The target was the cell division inhibitor SulA from Simiduia.

Target sequence: MNIAAHTHNQPLARKAPAVERCRSTRLTELVVPNAEQHTLLLPMLQYLSNQHKDRWVTIISDKAVSQRWLKEQGVNVNTIRVIQAQHVNDALWMTWEAVANGTSHTVIAELGVQTQTVIRELEQAADEGDCRVVLVRSR

Starting nanobody, numbered sequentially along the chain: QVQLVESGGGLVQPGGRLRLSCAASGFDVTDYPMQWYRQSPGTERELVAAIIEKLGYIDYGDSVKGRFTISRDNAKTTVYLEMNSLKPEDTATYYCSALRNYQRYWGRGTQVTVSS

All structures and binding effects described here were computed, not measured.

Step 1. Taken alone, mutating the binder's arginine 104 to glutamine was predicted to leave binding about as tight as at the start. This CDR3 arginine had formed a salt bridge with target Asp90, which glutamine only grazed, so the charge pair appeared dispensable. The starting design stayed.

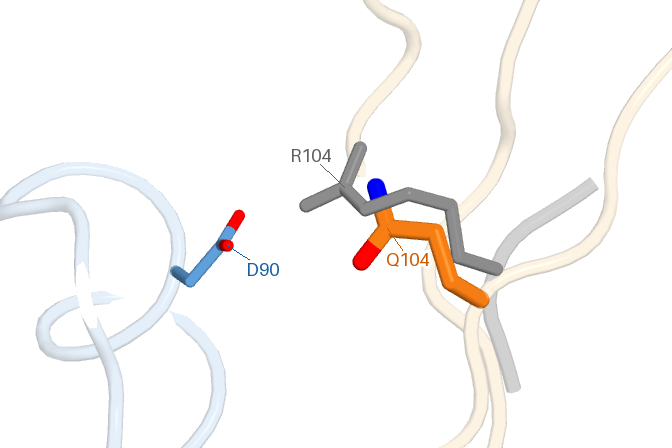
Arginine 104 to glutamine beside target Asp90, with the old side chain gray, the new one orange and the target residue blue. Only one of the repeated predictions is pictured each time, with dashes for its possible hydrogen bonds; the text follows the consensus of the predictions, so the two can differ.

Step 2. With proline 33 to tyrosine in CDR1 and tyrosine 102 to threonine in CDR3, the binder ended up with about the same predicted affinity. Tyr33 reached beyond proline's partner, target Trp93, to Asn89 and Asp90, while Thr102 still lay against target Ile83 and Met94. Contacts gained elsewhere may have been offset by others lost. Neither mutation was kept.

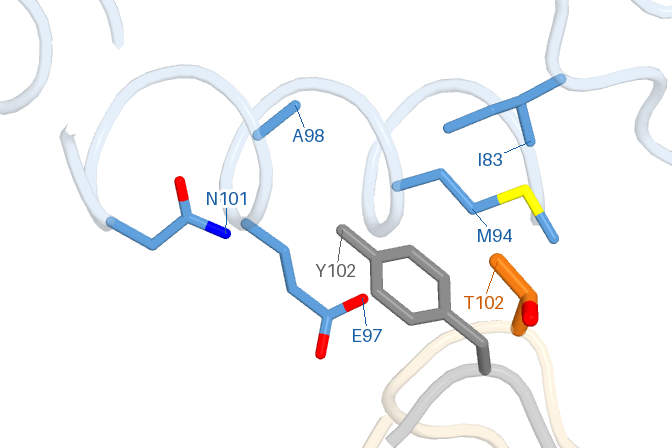
Tyrosine 102 to threonine near target Ile83, Met94 and Glu97.

Step 3. A quick pass on aspartate 31 to lysine suggested no change in computed binding. Both side chains only brushed target Trp93, so this CDR1 position probably lay too far out for its charge to matter. Asp31 stayed.

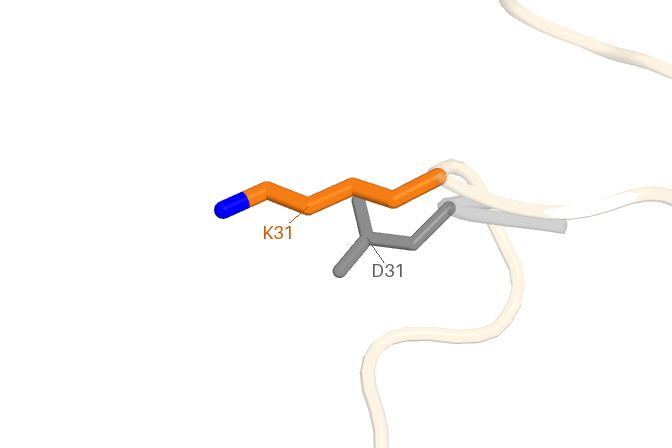
Aspartate 31 to lysine, with no target residue close enough to draw.

Step 4. Taken together, proline 33 to tyrosine and leucine 99 to phenylalanine were predicted to roughly match the best design so far. Tyr33 again spread across target Asn89, Asp90 and Trp93. In CDR3, Phe99 retained leucine's contacts with target Trp93 and Met94 but not Asp90. The larger rings brought no evident net gain and were set aside.

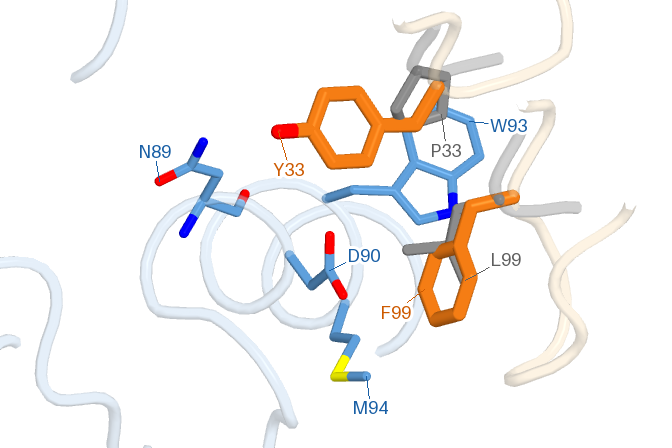
Leucine 99 to phenylalanine and proline 33 to tyrosine against target Asn89, Asp90, Trp93 and Met94.

Step 5. Changing arginine 104 to asparagine produced a stronger predicted binder. A hydrogen bond replaced the salt bridge to target Asp90, binder Asp59 settled against target Asn89, and framework Tyr37 left target His87. Since glutamine had not helped, the shorter amide's fit was a likelier cause than removal of the charge. Asn104 was carried forward.

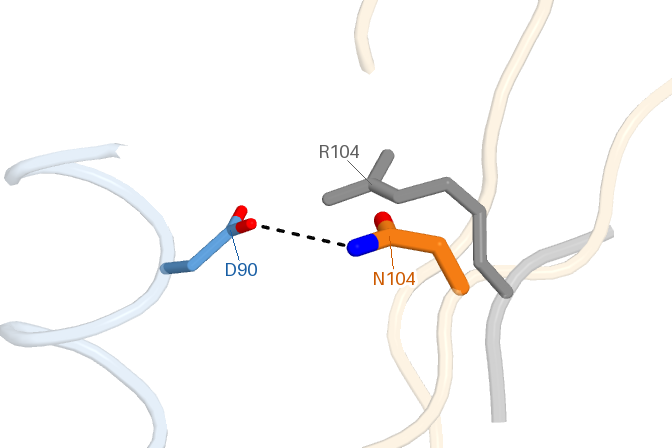
Arginine 104 to asparagine beside target Asp90.

Step 6. A pass on alanine 50 to lysine, aspartate 59 to glutamate and asparagine 104 to arginine showed much weaker modelled binding. Arg104 regained its salt bridge to target Asp90, and in CDR2 Glu59 kept a hydrogen bond to target Asn89, but the binder shifted and its Gln35 lost a hydrogen bond to Asp90. Lys50 hardly engaged the target and may have been too long for its site, though it was never tested alone. All three were dropped.

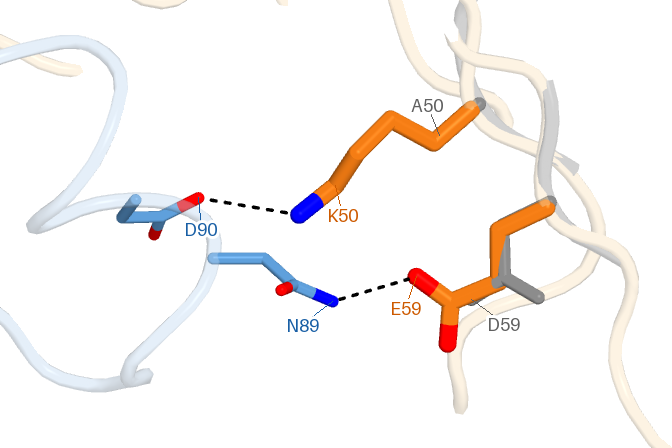
Aspartate 59 to glutamate and alanine 50 to lysine near target Asn89 and Asp90, with the old binder laid onto the new pose.

Step 7. Together, proline 33 to asparagine and glycine 56 to serine were predicted to tighten binding. Asn33 stayed against target Trp93 and added hydrogen bonds to Asp90 and the backbone of Asn89, which proline's side chain could not offer. Ser56 in CDR2 only skimmed target Thr117 and Glu121. Their separate contributions were unresolved, and both joined the best design so far.

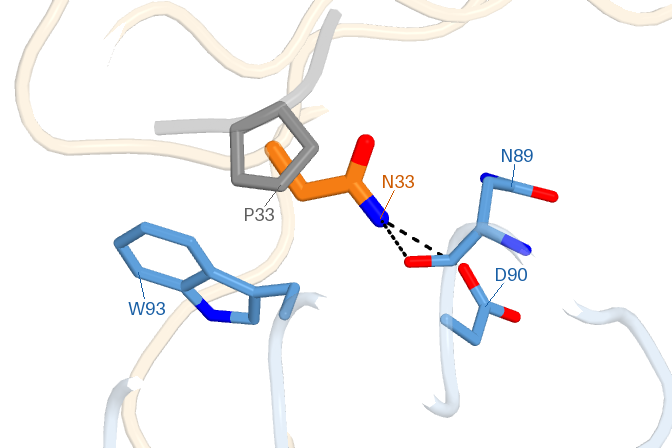
Proline 33 to asparagine among target Asn89, Asp90 and Trp93.

Step 8. With serine 56 to arginine and arginine 100 to asparagine, the binder came out weaker in the prediction. Arg56 gained a salt bridge to target Glu121, but Asn100 in CDR3 gave up arginine's contact with target Trp93. That tryptophan also lost binder Lys54 and a hydrogen bond from the backbone of binder Leu99. These losses plausibly outweighed the new charge pair, and neither mutation was kept.

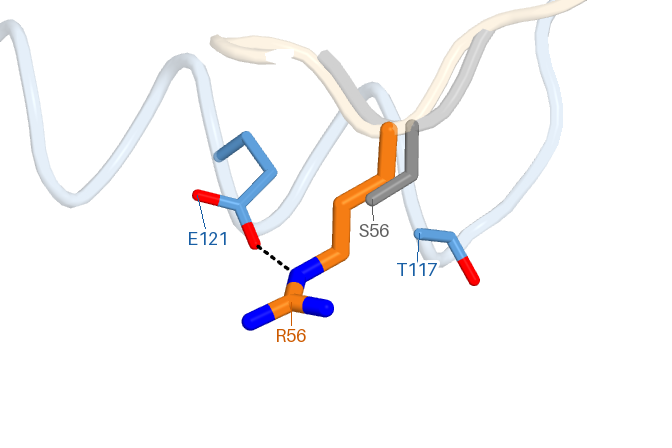
Serine 56 to arginine beside target Thr117 and Glu121.

Step 9. A check of leucine 55 to arginine and serine 56 to asparagine indicated a large loss of predicted binding. Leu55 in CDR2 had nestled among target Leu92, Trp96 and Leu122. In a shifted pose, Arg55 kept only Trp96 of these and paired with target Glu128, while Asn56 found no lasting partner. A charged side chain probably suited that hydrophobic patch poorly. The pair was discarded.

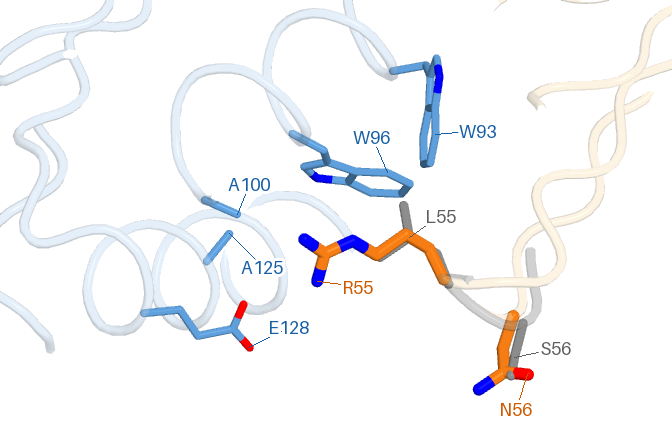
Leucine 55 to arginine and serine 56 to asparagine near target Trp93, Trp96 and Glu128, with the old binder laid onto the new pose.

Step 10. The variant combining aspartate 31 to asparagine, asparagine 33 to glutamine and leucine 99 to phenylalanine was expected to bind more tightly than the best design so far. Gln33 hydrogen-bonded to target Asn89 and Asp90, Phe99 covered target Trp93 and Met94, and Asn31 remained peripheral. Binder Ser56 also gained a hydrogen bond to target Glu121. An aromatic ring could suit tryptophan and methionine, but Phe99 had brought no gain alongside Tyr33, and no single mutation could be credited. All three were carried forward.

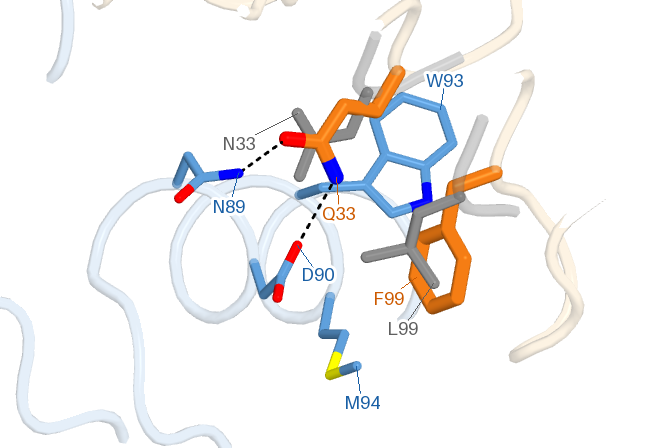
Leucine 99 to phenylalanine and asparagine 33 to glutamine against target Asn89, Asp90, Trp93 and Met94.

Step 11. Swapping serine 56 to glycine, tyrosine 57 to leucine and tyrosine 102 to arginine left a far weaker predicted binder. Gly56 lost the hydrogen bond to target Glu121, and Leu57 in CDR2 lost target Val118. As the binder moved, Arg102 left target Ile83 and Met94 and approached target Arg55, where repulsion may have counted against its new hydrogen bonds. None was kept.

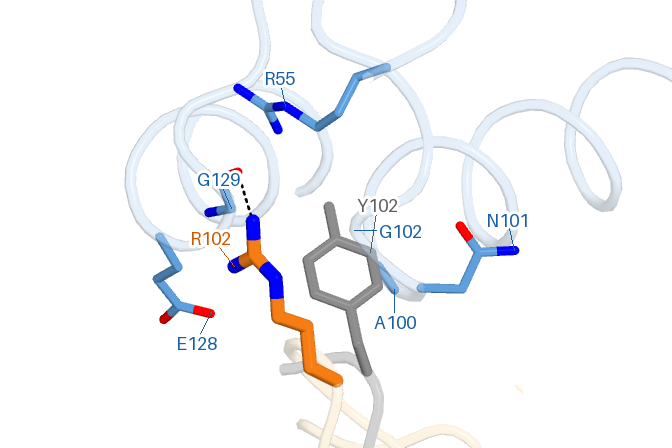
Tyrosine 102 to arginine near target Arg55, Ala100, Gly102 and Gly129, with the old binder laid onto the new pose.

Step 12. A quick pass on tyrosine 57 to leucine alone suggested weaker computed binding. Tyrosine had rested on target Asn89, Leu92 and Val118, which leucine scarcely reached, so the broad ring seemed to matter. The drop was smaller than in step 11, implying that the other mutations there had added harm. Tyr57 stayed.

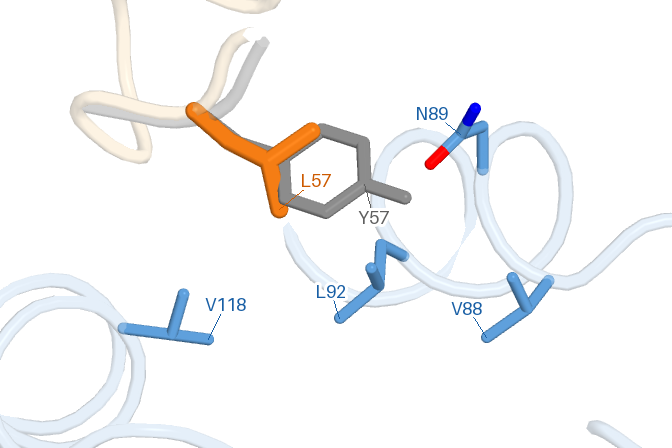
Tyrosine 57 to leucine facing target Val88, Asn89, Leu92 and Val118.

Step 13. Taken alone, asparagine 101 to serine was predicted to leave binding much as it was. This CDR3 position kept its backbone hydrogen bond to target Glu97 and added one through the serine hydroxyl. Binder Tyr102 slipped off target Met94, perhaps cancelling the gain. Asn101 was retained.

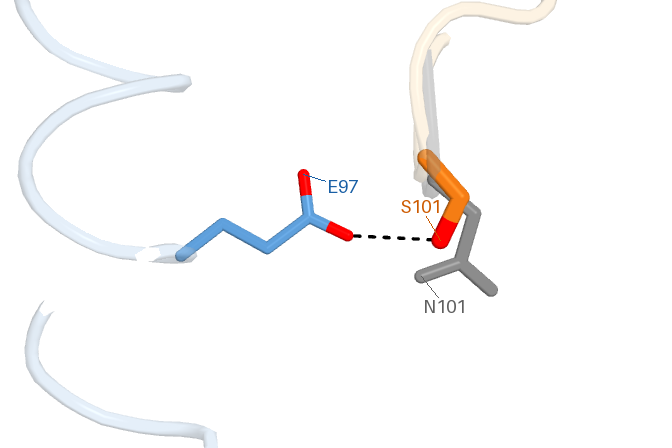
Asparagine 101 to serine beside target Glu97.

Step 14. With tyrosine 57 to threonine, arginine 100 to lysine and tyrosine 102 to lysine, predicted binding ended up far weaker. Lys100 still leaned on target Trp93, but Thr57 only grazed target Val118, and Lys102 made just glancing contact with target Met94 and Glu97. Losing both rings from largely hydrophobic surfaces was the likely cost. The set was dropped.

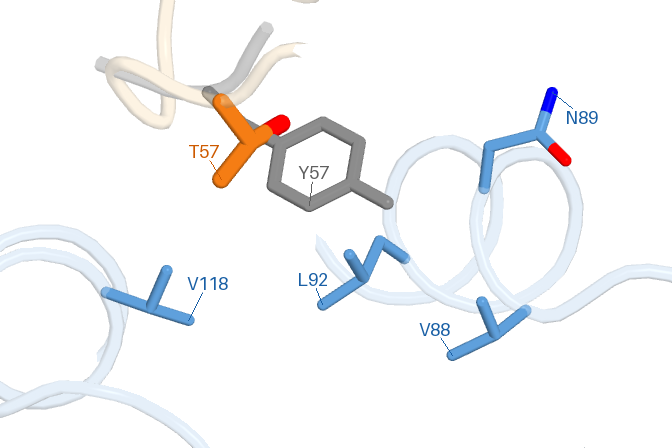
Tyrosine 57 to threonine facing target Val88, Asn89, Leu92 and Val118.

Step 15. A check of serine 56 to threonine and tyrosine 57 to tryptophan looked neutral for modelled binding. Thr56 preserved the hydrogen bond to target Glu121 and also met Thr117, while Trp57 covered the same target residues as tyrosine. A hydroxyl and an aromatic ring apparently served in either form. Neither mutation was adopted.

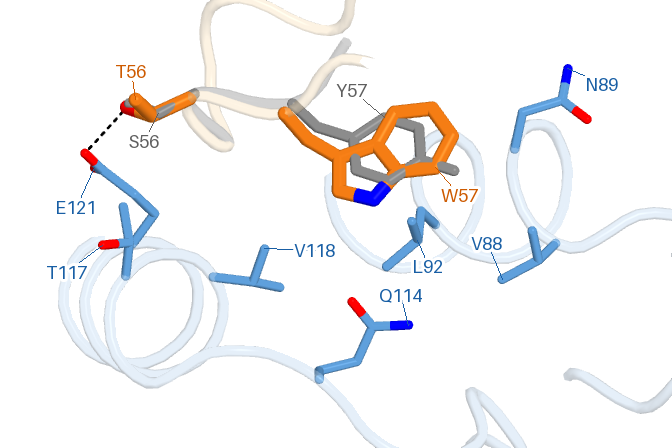
Tyrosine 57 to tryptophan and serine 56 to threonine near target Asn89, Leu92, Thr117, Val118 and Glu121.

The best design overall came from step 10, with a confidently modelled interface and far better predicted binding than the start. It carried Asn31, Gln33, Ser56, Phe99 and Asn104.

Final sequence: QVQLVESGGGLVQPGGRLRLSCAASGFDVTNYQMQWYRQSPGTERELVAAIIEKLSYIDYGDSVKGRFTISRDNAKTTVYLEMNSLKPEDTATYYCSAFRNYQNYWGRGTQVTVSS

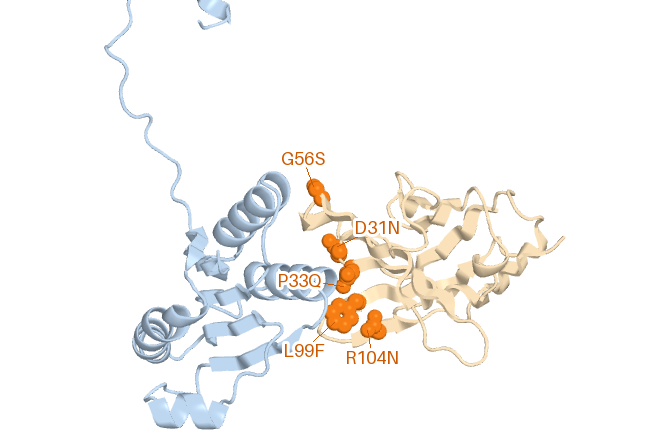
The whole final complex, with the target pale blue, the binder pale orange and the side chains that differ from the start as orange spheres.

The predictions favored a binder that covered the hydrophobic face of SulA's helices and hydrogen-bonded to the polar residues around it. That meant leucine at binder position 55 against target Leu92, Trp96 and Leu122, and tyrosine or tryptophan at 57 over target Asn89, Leu92 and Val118. In CDR3 they favored a hydrophobic residue at 99 on target Trp93 and Met94, a long side chain at 100 along Trp93, and an uncharged one at 102 against target Ile83 and Met94. The preferred polar groups were neutral: an amide at 33 for target Asn89 and Asp90, a small hydroxyl at 56 for target Glu121, and asparagine at 104.

The predictions disfavored shrinking Tyr57 and, on evidence from combined mutations only, uncovering target Trp93 or placing positive charges at binder positions 50, 55 or 102. Every variant that added a salt bridge lost other contacts and was predicted to bind more weakly.